How a 75-residue minibinder meets the surface of a Peptidase S24/S26 domain protein, one replacement at a time

The surface in question has two characters. One part is a greasy helical patch, with Val7, Met10, Leu11 and Ala20 of the target exposed. The other is a strand running from Val108 to Thr114, with Trp111 standing out as a broad aromatic platform and Arg110, Arg113 and nearby Lys42 supplying positive charge. The target is a Peptidase S24/S26A/S26B/S26C domain-containing protein from Pseudomonadota. The structures and binding effects described here all come from computation; none was measured in a lab.

Target sequence: MELAKTVADMLTTPERPIDAAAIRFMTMQGDSMGPEIRPGDKIAVNLADCTPSPPGLFVLWDGLENIVCRLEFIHSDGKPIVNVSFANPAYSSRLVPLAECEITGRIVGRWVRTA

Starting binder: NSLLNYLRGLRRILKFQINEYEEYKRKKEEGEKLNFTFEFNGKVYEDEQAEEQYKKDLEKLKIVQELIEIIEAQQ

Modelled complex:
Amino acid sequence: MELAKTVADMLTTPERPIDAAAIRFMTMQGDSMGPEIRPGDKIAVNLADCTPSPPGLFVLWDGLENIVCRLEFIHSDGKPIVNVSFANPAYSSRLVPLAECEITGRIVGRWVRTA
Amino acid sequence: NSLLNYLRGLRRILKFQINEYEEYKRKKEEGEKLNFTFEFNGKVYEDEQAEEQYKKDLEKLKIVQELIEIIEAQQ
Repeated sequence: MELAKTVADMLTTPERPIDAAAIRFMTMQGDSMGPEIRPGDKIAVNLADCTPSPPGLFVLWDGLENIVCRLEFIHSDGKPIVNVSFANPAYSSRLVPLAECEITGRIVGRWVRTA
Repeated sequence: NSLLNYLRGLRRILKFQINEYEEYKRKKEEGEKLNFTFEFNGKVYEDEQAEEQYKKDLEKLKIVQELIEIIEAQQ
């Protein structure tokens, strides 16, 4: 009972529940999400959440590397489409078929240091 | 087995958060003027709140590590 209570307390904190087994950490590369997420910032990725609805920040495999971007599902009469965009306005958004998106997971955390 | 996987995940998260806070503290002690903010699972922690969470993470890690060892010894 004491062990189960301790585990339950950890699982029912004020933070939203997450599947801890699915969480991974990575370091932000490049400036595509600046100033929101800067190179060197650490981010947490939920590997169990690969659905771009609701819209949010994700890690996407682009065939060469994992990139960080904002994804929004766009419902259309044809094949499902995803809007891929970036916080840095120097980077253009684009529409990509969902079937061509290799979504690694949703970003659920970030660690930033400011001066 | 699924409990063990969950606990190992929680240990990984706790170790990461502890390490990030300790690195921040070391840099601040070296004279850098830094603020530390992290967001995880919809909650934001700043300076004093981050230190409070750090102390909780240390205690949670002890418990999680002990639970993992107990379960591993039974397998």

The starting binder used three elements. Its first helix laid Tyr6, Leu10, Ile13 and Phe16 over the nonpolar surface, while Glu20 formed salt bridges with the target's Lys42 and Arg113. Its first strand, Asn35 to Phe40, paired with the target's 108 to 114 strand through backbone hydrogen bonds. Its second helix added Ile63, Val64 and Leu67 near the target's Leu3, Thr6 and Met10. Each round below was compared with the working design, meaning the best one so far.

1. Assuming the binder acquired Leu10 to Ala together with Phe16 to Leu, its complex with the target was predicted to be far less stable, so the starting binder remained the working design. Both positions are on helix 1. Leu10 had rested on the target's Ala20, and Phe16 had covered Phe25, Lys42 and Trp111. With both replaced, the model could no longer place either side chain reliably. Both new residues are smaller, and Leu is not aromatic, so lost nonpolar contact is a likely reason. The round can't say which replacement cost more.

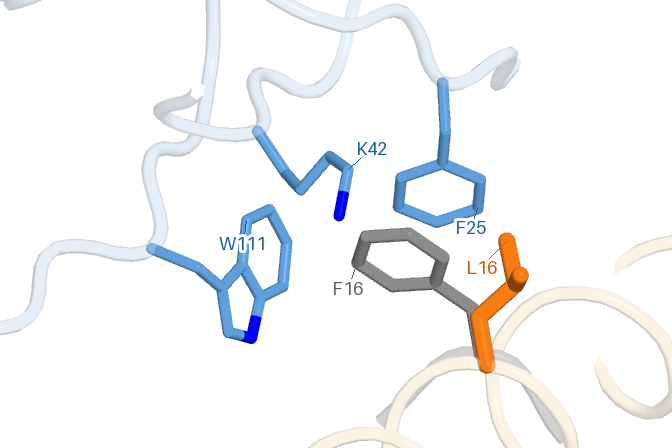
Close-up of Phe16 to Leu, laid onto the earlier design's pose, with the old side chain gray, the new one orange and the target's Phe25, Lys42 and Trp111 blue. Only one of the repeated predictions is pictured each time, with dashes for its possible hydrogen bonds; the text counts only contacts that most of the models share.

2. Engineered into the working design, the single replacement Leu10 to Met was predicted to loosen binding to the target by a wide margin, and it was not kept. Leu10 was again the residue against the target's Ala20 on the helical patch. Met is also nonpolar and about as large, so this looks like a mild swap on paper. Even so, the predicted placement became unreliable, leaving no trustworthy new contacts to read. Nothing in the contacts explains why the drop was so large.

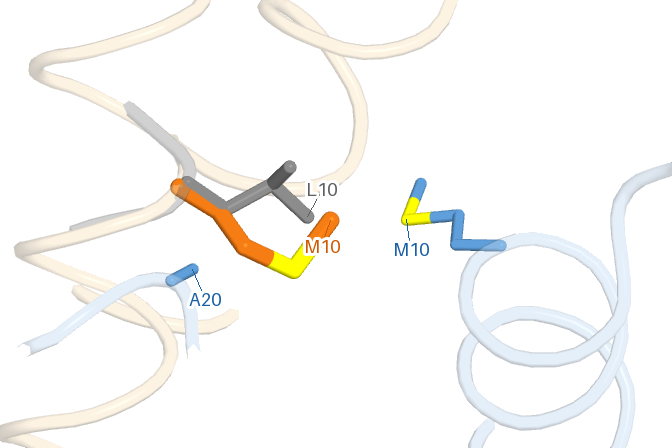
Close-up of Leu10 to Met, laid onto the earlier design's pose, with the target's Met10 and Ala20.

3. Arg12 to Trp, applied to this binder, was predicted to yield a much looser binder of the target, and the working design stayed as it was. Arg12 is on helix 1, where its side chain had hydrogen-bonded to the target's backbone at Ala20, Ala21 and Ile23. It did this despite sitting near Arg24, which carries the same charge. With Trp there, the model gave no dependable pose. A plausible reason is that Trp, bulky and mostly nonpolar, can't replace that set of hydrogen bonds.

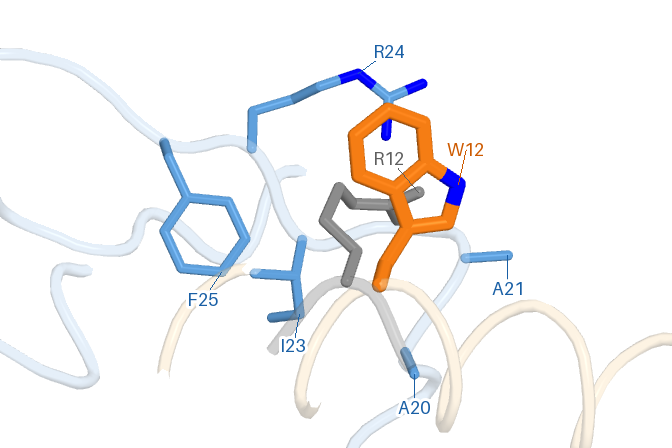
Close-up of Arg12 to Trp, with the target's Ala20, Ala21, Ile23, Arg24 and Phe25.

4. Benchmarked against the working design, the variant with Phe38 to Tyr and Lys43 to Tyr was predicted to rank higher for binding, a plain gain, and both replacements were carried forward. Phe38, on strand 1, had packed against the target's Trp111, and Tyr38 kept that aromatic contact. Lys43, on strand 2, had been next to the target's Glu15, a reasonable match of opposite charges. Tyr43 gave that up for only a light touch on Thr13, and the binder's Ile63 lost its contact with Met10. The listed contacts therefore don't account for the gain, and the two replacements can't be separated.

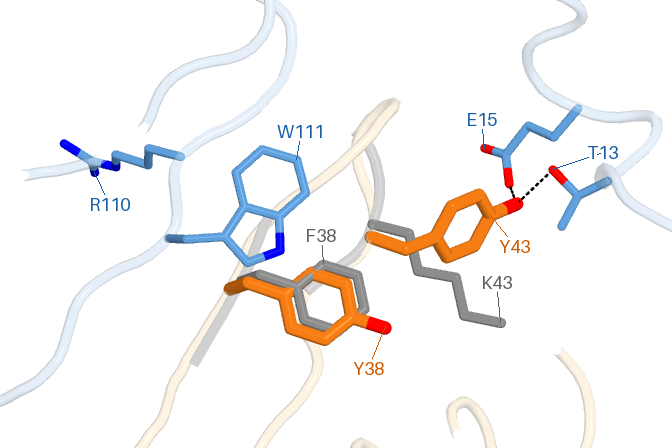
Close-up of Phe38 to Tyr and Lys43 to Tyr, with the target's Thr13, Glu15, Arg110 and Trp111.

5. It would seem from the predictions that Lys60 to Arg left affinity for the target about where it was, so the working design did not change. Lys60 is on helix 2 and had only grazed the target's Met10. Arg60 packed against Met10 more firmly. That extra contact brought no predicted benefit, perhaps because Arg keeps a positive charge beside a nonpolar residue.

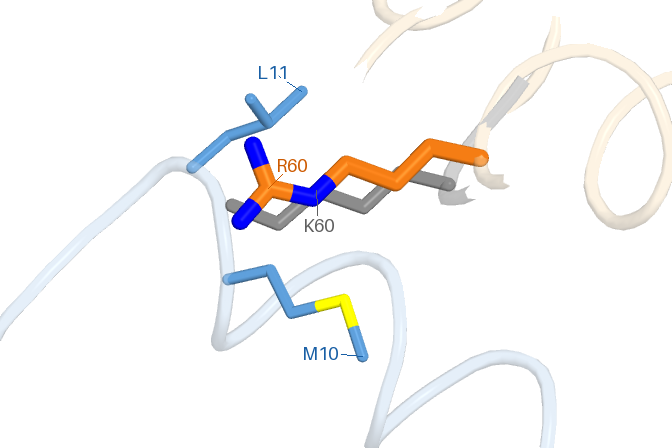
Close-up of Lys60 to Arg, with the target's Met10 and Leu11.

6. Assuming the binder acquired Phe16 to Ile together with Leu67 to Phe, the complex with the target was predicted to be far less stable, and neither replacement was kept. Phe16 had spanned the target's Phe25, Lys42 and Trp111 from helix 1, while Leu67 had touched Leu3 from helix 2. Neither new side chain could be placed with confidence. Ile is nonpolar but has no aromatic ring to set against Phe25 and Trp111, which may be part of the problem. The larger Phe67 could also have contributed, and the pair doesn't separate them.

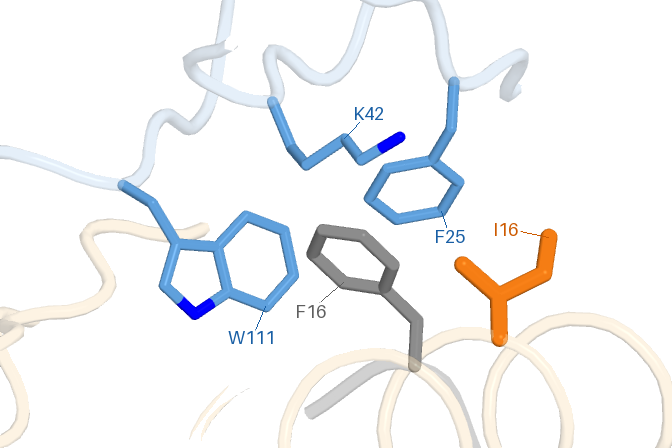
Close-up of Phe16 to Ile, with the target's Phe25, Lys42 and Trp111.

7. Engineered into the working design, Tyr24 to His was predicted to preserve binding to the target, with no difference worth carrying forward. Tyr24 is toward the end of helix 1 and had only brushed the target's Arg113, and His24 did the same. Elsewhere, the binder's Leu34 gained contacts with Thr114 and Ala115, while Phe40 lost one with Ile18. A position that makes so little contact probably has little influence on binding, which would fit the level result.

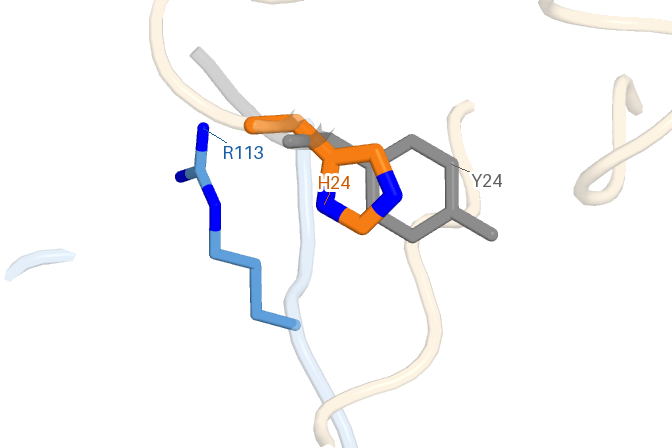
Close-up of Tyr24 to His, with the target's Arg113.

8. Glu20 to Ala with Asn35 to Tyr, applied to this binder, was predicted to yield a far looser binder of the target, so the working design stood. Glu20, on helix 1, had formed salt bridges with the target's Lys42 and Arg113 and packed on Trp111. Asn35, on strand 1, had paired backbone to backbone with Thr114. Neither replacement could be placed reliably. Ala has no charge to offer Lys42 and Arg113, which is a likely part of the loss, but the effect of Tyr35 can't be told apart from it.

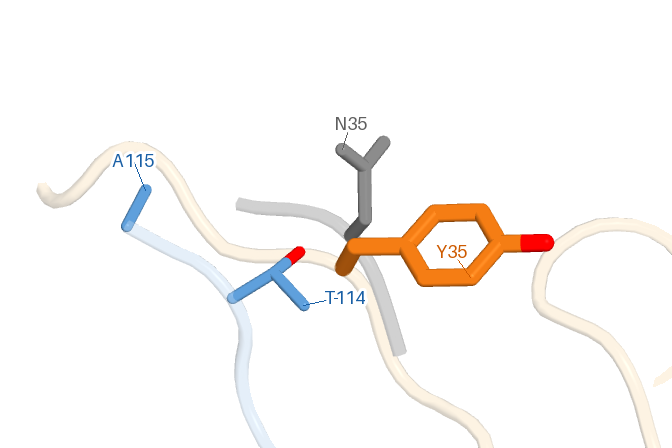
Close-up of Asn35 to Tyr, with the target's Thr114 and Ala115.

9. Benchmarked against the working design, the Lys60 to Val variant was predicted to rank higher for binding, again a plain gain, and Val60 was carried forward. This is the helix 2 position where Arg had made no difference. Val60 itself made only a faint contact with the target's Thr6. The larger changes were elsewhere: the binder's Phe40 moved onto Met10 and Leu11 and off Ile18, Asn41 gained a side-chain hydrogen bond to the backbone of Met10, and Leu67 let go of Leu3. One inference that fits both replacements is that an uncharged, nonpolar residue suits the area near Met10 better than a positive one.

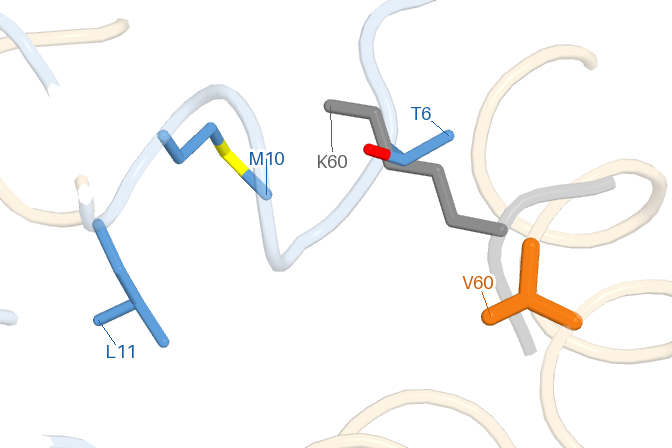
Close-up of Lys60 to Val, with the target's Thr6, Met10 and Leu11.

10. It would seem from the predictions that Asn35 to Gly with Thr37 to Ser left affinity for the target lower, a plain loss, and the working design was unchanged. Both residues are on strand 1, alongside the target's edge strand. Ser37 kept the backbone pairing with Val112, while Gly35 kept only a hydrogen bond from its own backbone to Thr114. The binder's Arg12 also lost its packing on Phe25, and Phe36 lost Trp111. Gly is unusually flexible, which may have weakened the strand's hold, though Ser37 was changed at the same time.

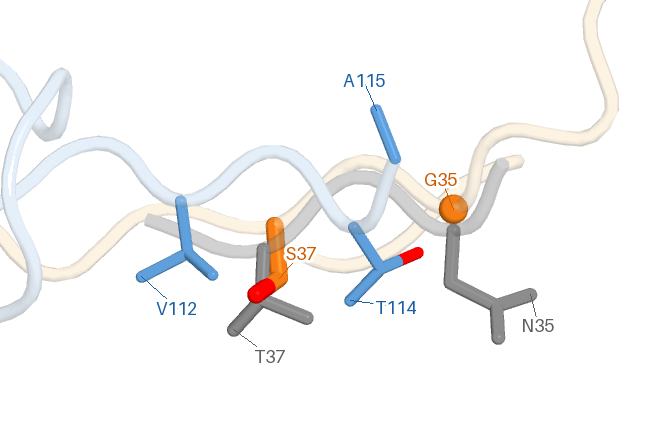
Close-up of Asn35 to Gly and Thr37 to Ser, with the target's Val112, Thr114 and Ala115.

11. Assuming the binder acquired Tyr6 to Thr together with Val60 to Arg, the complex with the target was predicted to be less stable, and neither was kept. Tyr6, on helix 1, had packed on the target's Ala20; Thr6 of the binder shifted to Leu11. Arg60 packed on Met10, as it had before, yet Phe40 lost its contacts with Met10 and Leu11. There were new contacts too, including the binder's Leu7 on Val7 and Tyr43 on Pro14, but they didn't rescue the prediction. Returning a positive charge to position 60 may have hurt, as may the loss of the aromatic ring at position 6.

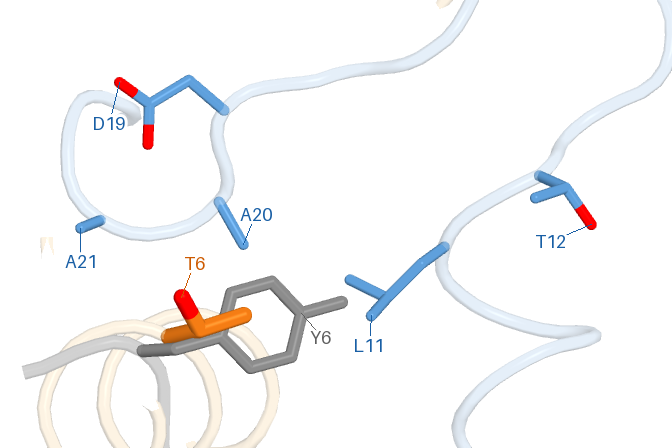
Close-up of Tyr6 to Thr, with the target's Leu11, Thr12, Asp19, Ala20 and Ala21.

12. Engineered into the working design, Arg12 to Glu with Glu52 to Met was predicted to loosen binding to the target, a plain loss, so Arg12 and Glu52 stayed. Arg12 had been hydrogen-bonding to the backbone of the target's Ala21 and Ile23 and packing on Phe25. Glu12 only skimmed Phe25. On charge alone, Glu should suit nearby Arg24 better, so the lost hydrogen bonds probably mattered more. Position 52, on helix 2, barely met the target before or after, although its share of the loss remains untested.

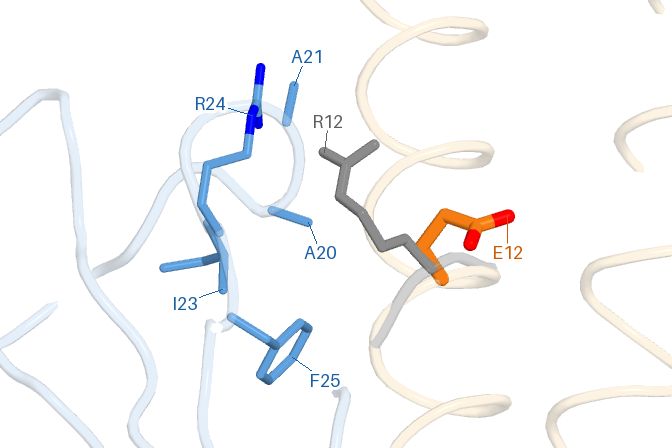
Close-up of Arg12 to Glu, with the target's Ala20, Ala21, Ile23, Arg24 and Phe25.

13. Asn41 to Tyr with Gln53 to Lys, applied to this binder, was predicted to yield a binder of the target equivalent to the working design, which was retained. Asn41, in the loop after strand 1, had hydrogen-bonded with Met10 and Arg16 and packed on Ile18. Tyr41 kept the backbone pairing with Val108 and packed on Pro17, Ile23 and Val108 instead. On helix 2, Gln53 had a hydrogen bond to the backbone of Lys5, which Lys53 lost. The whole pose shifted as well. Nonpolar packing by Tyr41 may have made up for the lost polar contacts.

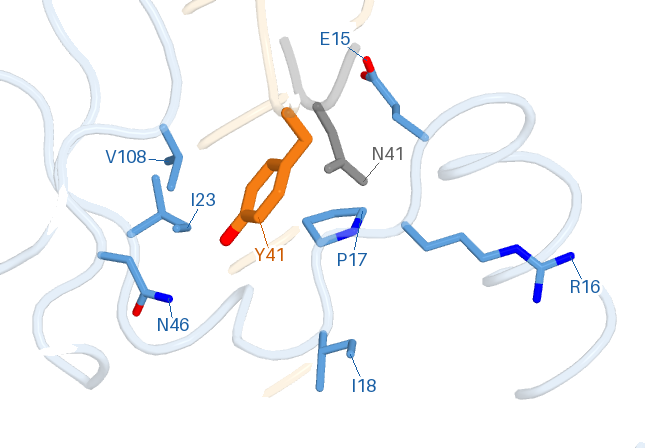
Close-up of Asn41 to Tyr, with the target's Glu15, Arg16, Pro17, Ile18, Ile23, Asn46 and Val108.

14. Benchmarked against the working design, the Gln17 to Met variant was predicted to rank about equally for binding, and Gln17 was kept. Gln17 is on helix 1 and had packed on the target's Trp111. Met17 held that contact and added one with Val7. Met is nonpolar and suits both neighbors, but the extra contact evidently wasn't worth much in the prediction.

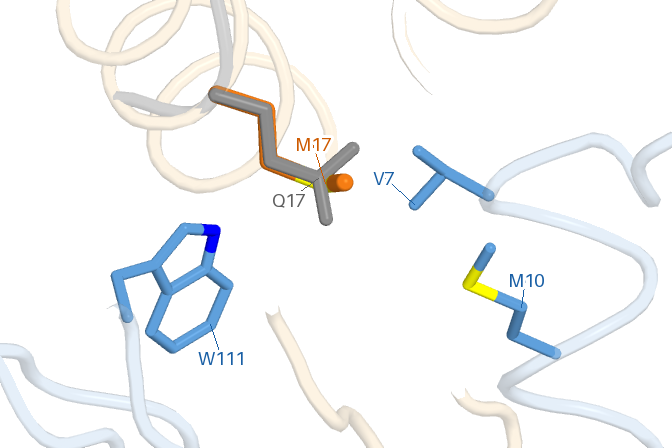
Close-up of Gln17 to Met, with the target's Val7, Met10 and Trp111.

15. It would seem from the predictions that Tyr24 to Gln with Tyr43 to Ile left affinity for the target far lower, and the working design was unchanged. By this stage Tyr43 was packing on the target's Lys5, Met10 and Thr13 and hydrogen-bonding to Thr13. Ile43 kept only the packing on Thr13, and Gln24 held no steady contact. Farther away, Glu20 lost its salt bridge and hydrogen bond with Arg113, and Arg12 lost its bond to Ala21. Ile has neither a ring nor a hydroxyl, so it can't replace all that Tyr43 did, but the pairing leaves some doubt about the cause.

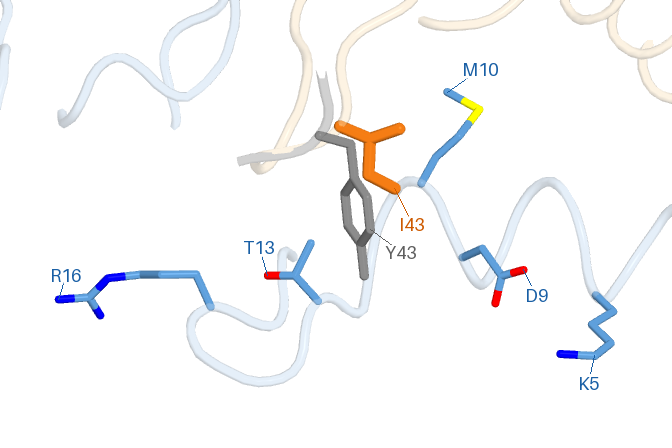
Close-up of Tyr43 to Ile, with the target's Lys5, Asp9, Met10, Thr13 and Arg16.

16. Assuming the binder acquired Asn35 to Gly together with Tyr38 to Phe, the complex with the target was predicted to be far less stable, and neither was kept. Tyr38 had packed on the target's Trp111, and Asn35 had paired with Thr114. Neither new residue could be placed with confidence. Phe38 was present in the starting binder, so it isn't unworkable in itself. Losing the Tyr hydroxyl may have hurt, but Gly35 is an equally open suspect.

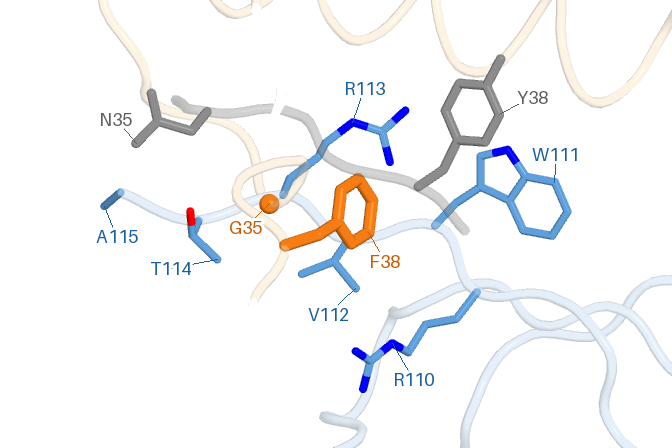
Close-up of Tyr38 to Phe and Asn35 to Gly, laid onto the earlier design's pose, with the target's Arg110, Trp111, Val112, Arg113, Thr114 and Ala115.

The best design overall was therefore the one from round 9, which carries Tyr38, Tyr43 and Val60. It was predicted to bind far better than the starting binder, with a confidently modelled interface.

Final binder: NSLLNYLRGLRRILKFQINEYEEYKRKKEEGEKLNFTYEFNGYVYEDEQAEEQYKKDLEVLKIVQELIEIIEAQQ

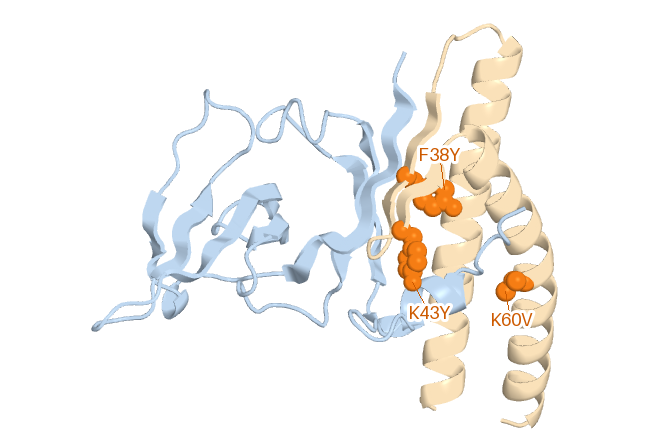
The whole final complex, with the target pale blue, the binder pale orange and the side chains that differ from the start shown as orange spheres.

What does this target want from a binder? On helix 1, the predictions favor Leu at position 10, against Ala20 and Val7; even Met alone was costly. They favor an aromatic Phe at 16 over Phe25 and Trp111, though Leu and Ile were only tried there alongside other replacements. Arg at 12 looks valuable for its hydrogen bonds to the target's backbone: Trp alone was very costly, and Glu lost in a pair. An acidic residue at 20 suits Lys42 and Arg113, but Ala was tested only with a second replacement.

On the strand, the predictions favor keeping the backbone pairing with the target's 108 to 114 edge. Every set that replaced Asn35 lost, though always with a partner. Tyr at 38 and 43 entered together and did well, and the sets that removed either one did badly, so both are worth keeping without assigning separate credit. Near Met10, position 60 favors a small nonpolar residue over a positive charge.

Positions 17 and 24 tolerated the single replacements tried, Met and His, and the loop at 41 accepted Tyr in combination with Lys53. Those are reasonable places to explore. The main things to avoid are trimming the nonpolar face of helix 1, giving up Arg12's hydrogen bonds, and assuming that one more contact means tighter binding: Arg60 and Met17 each added one without any predicted gain.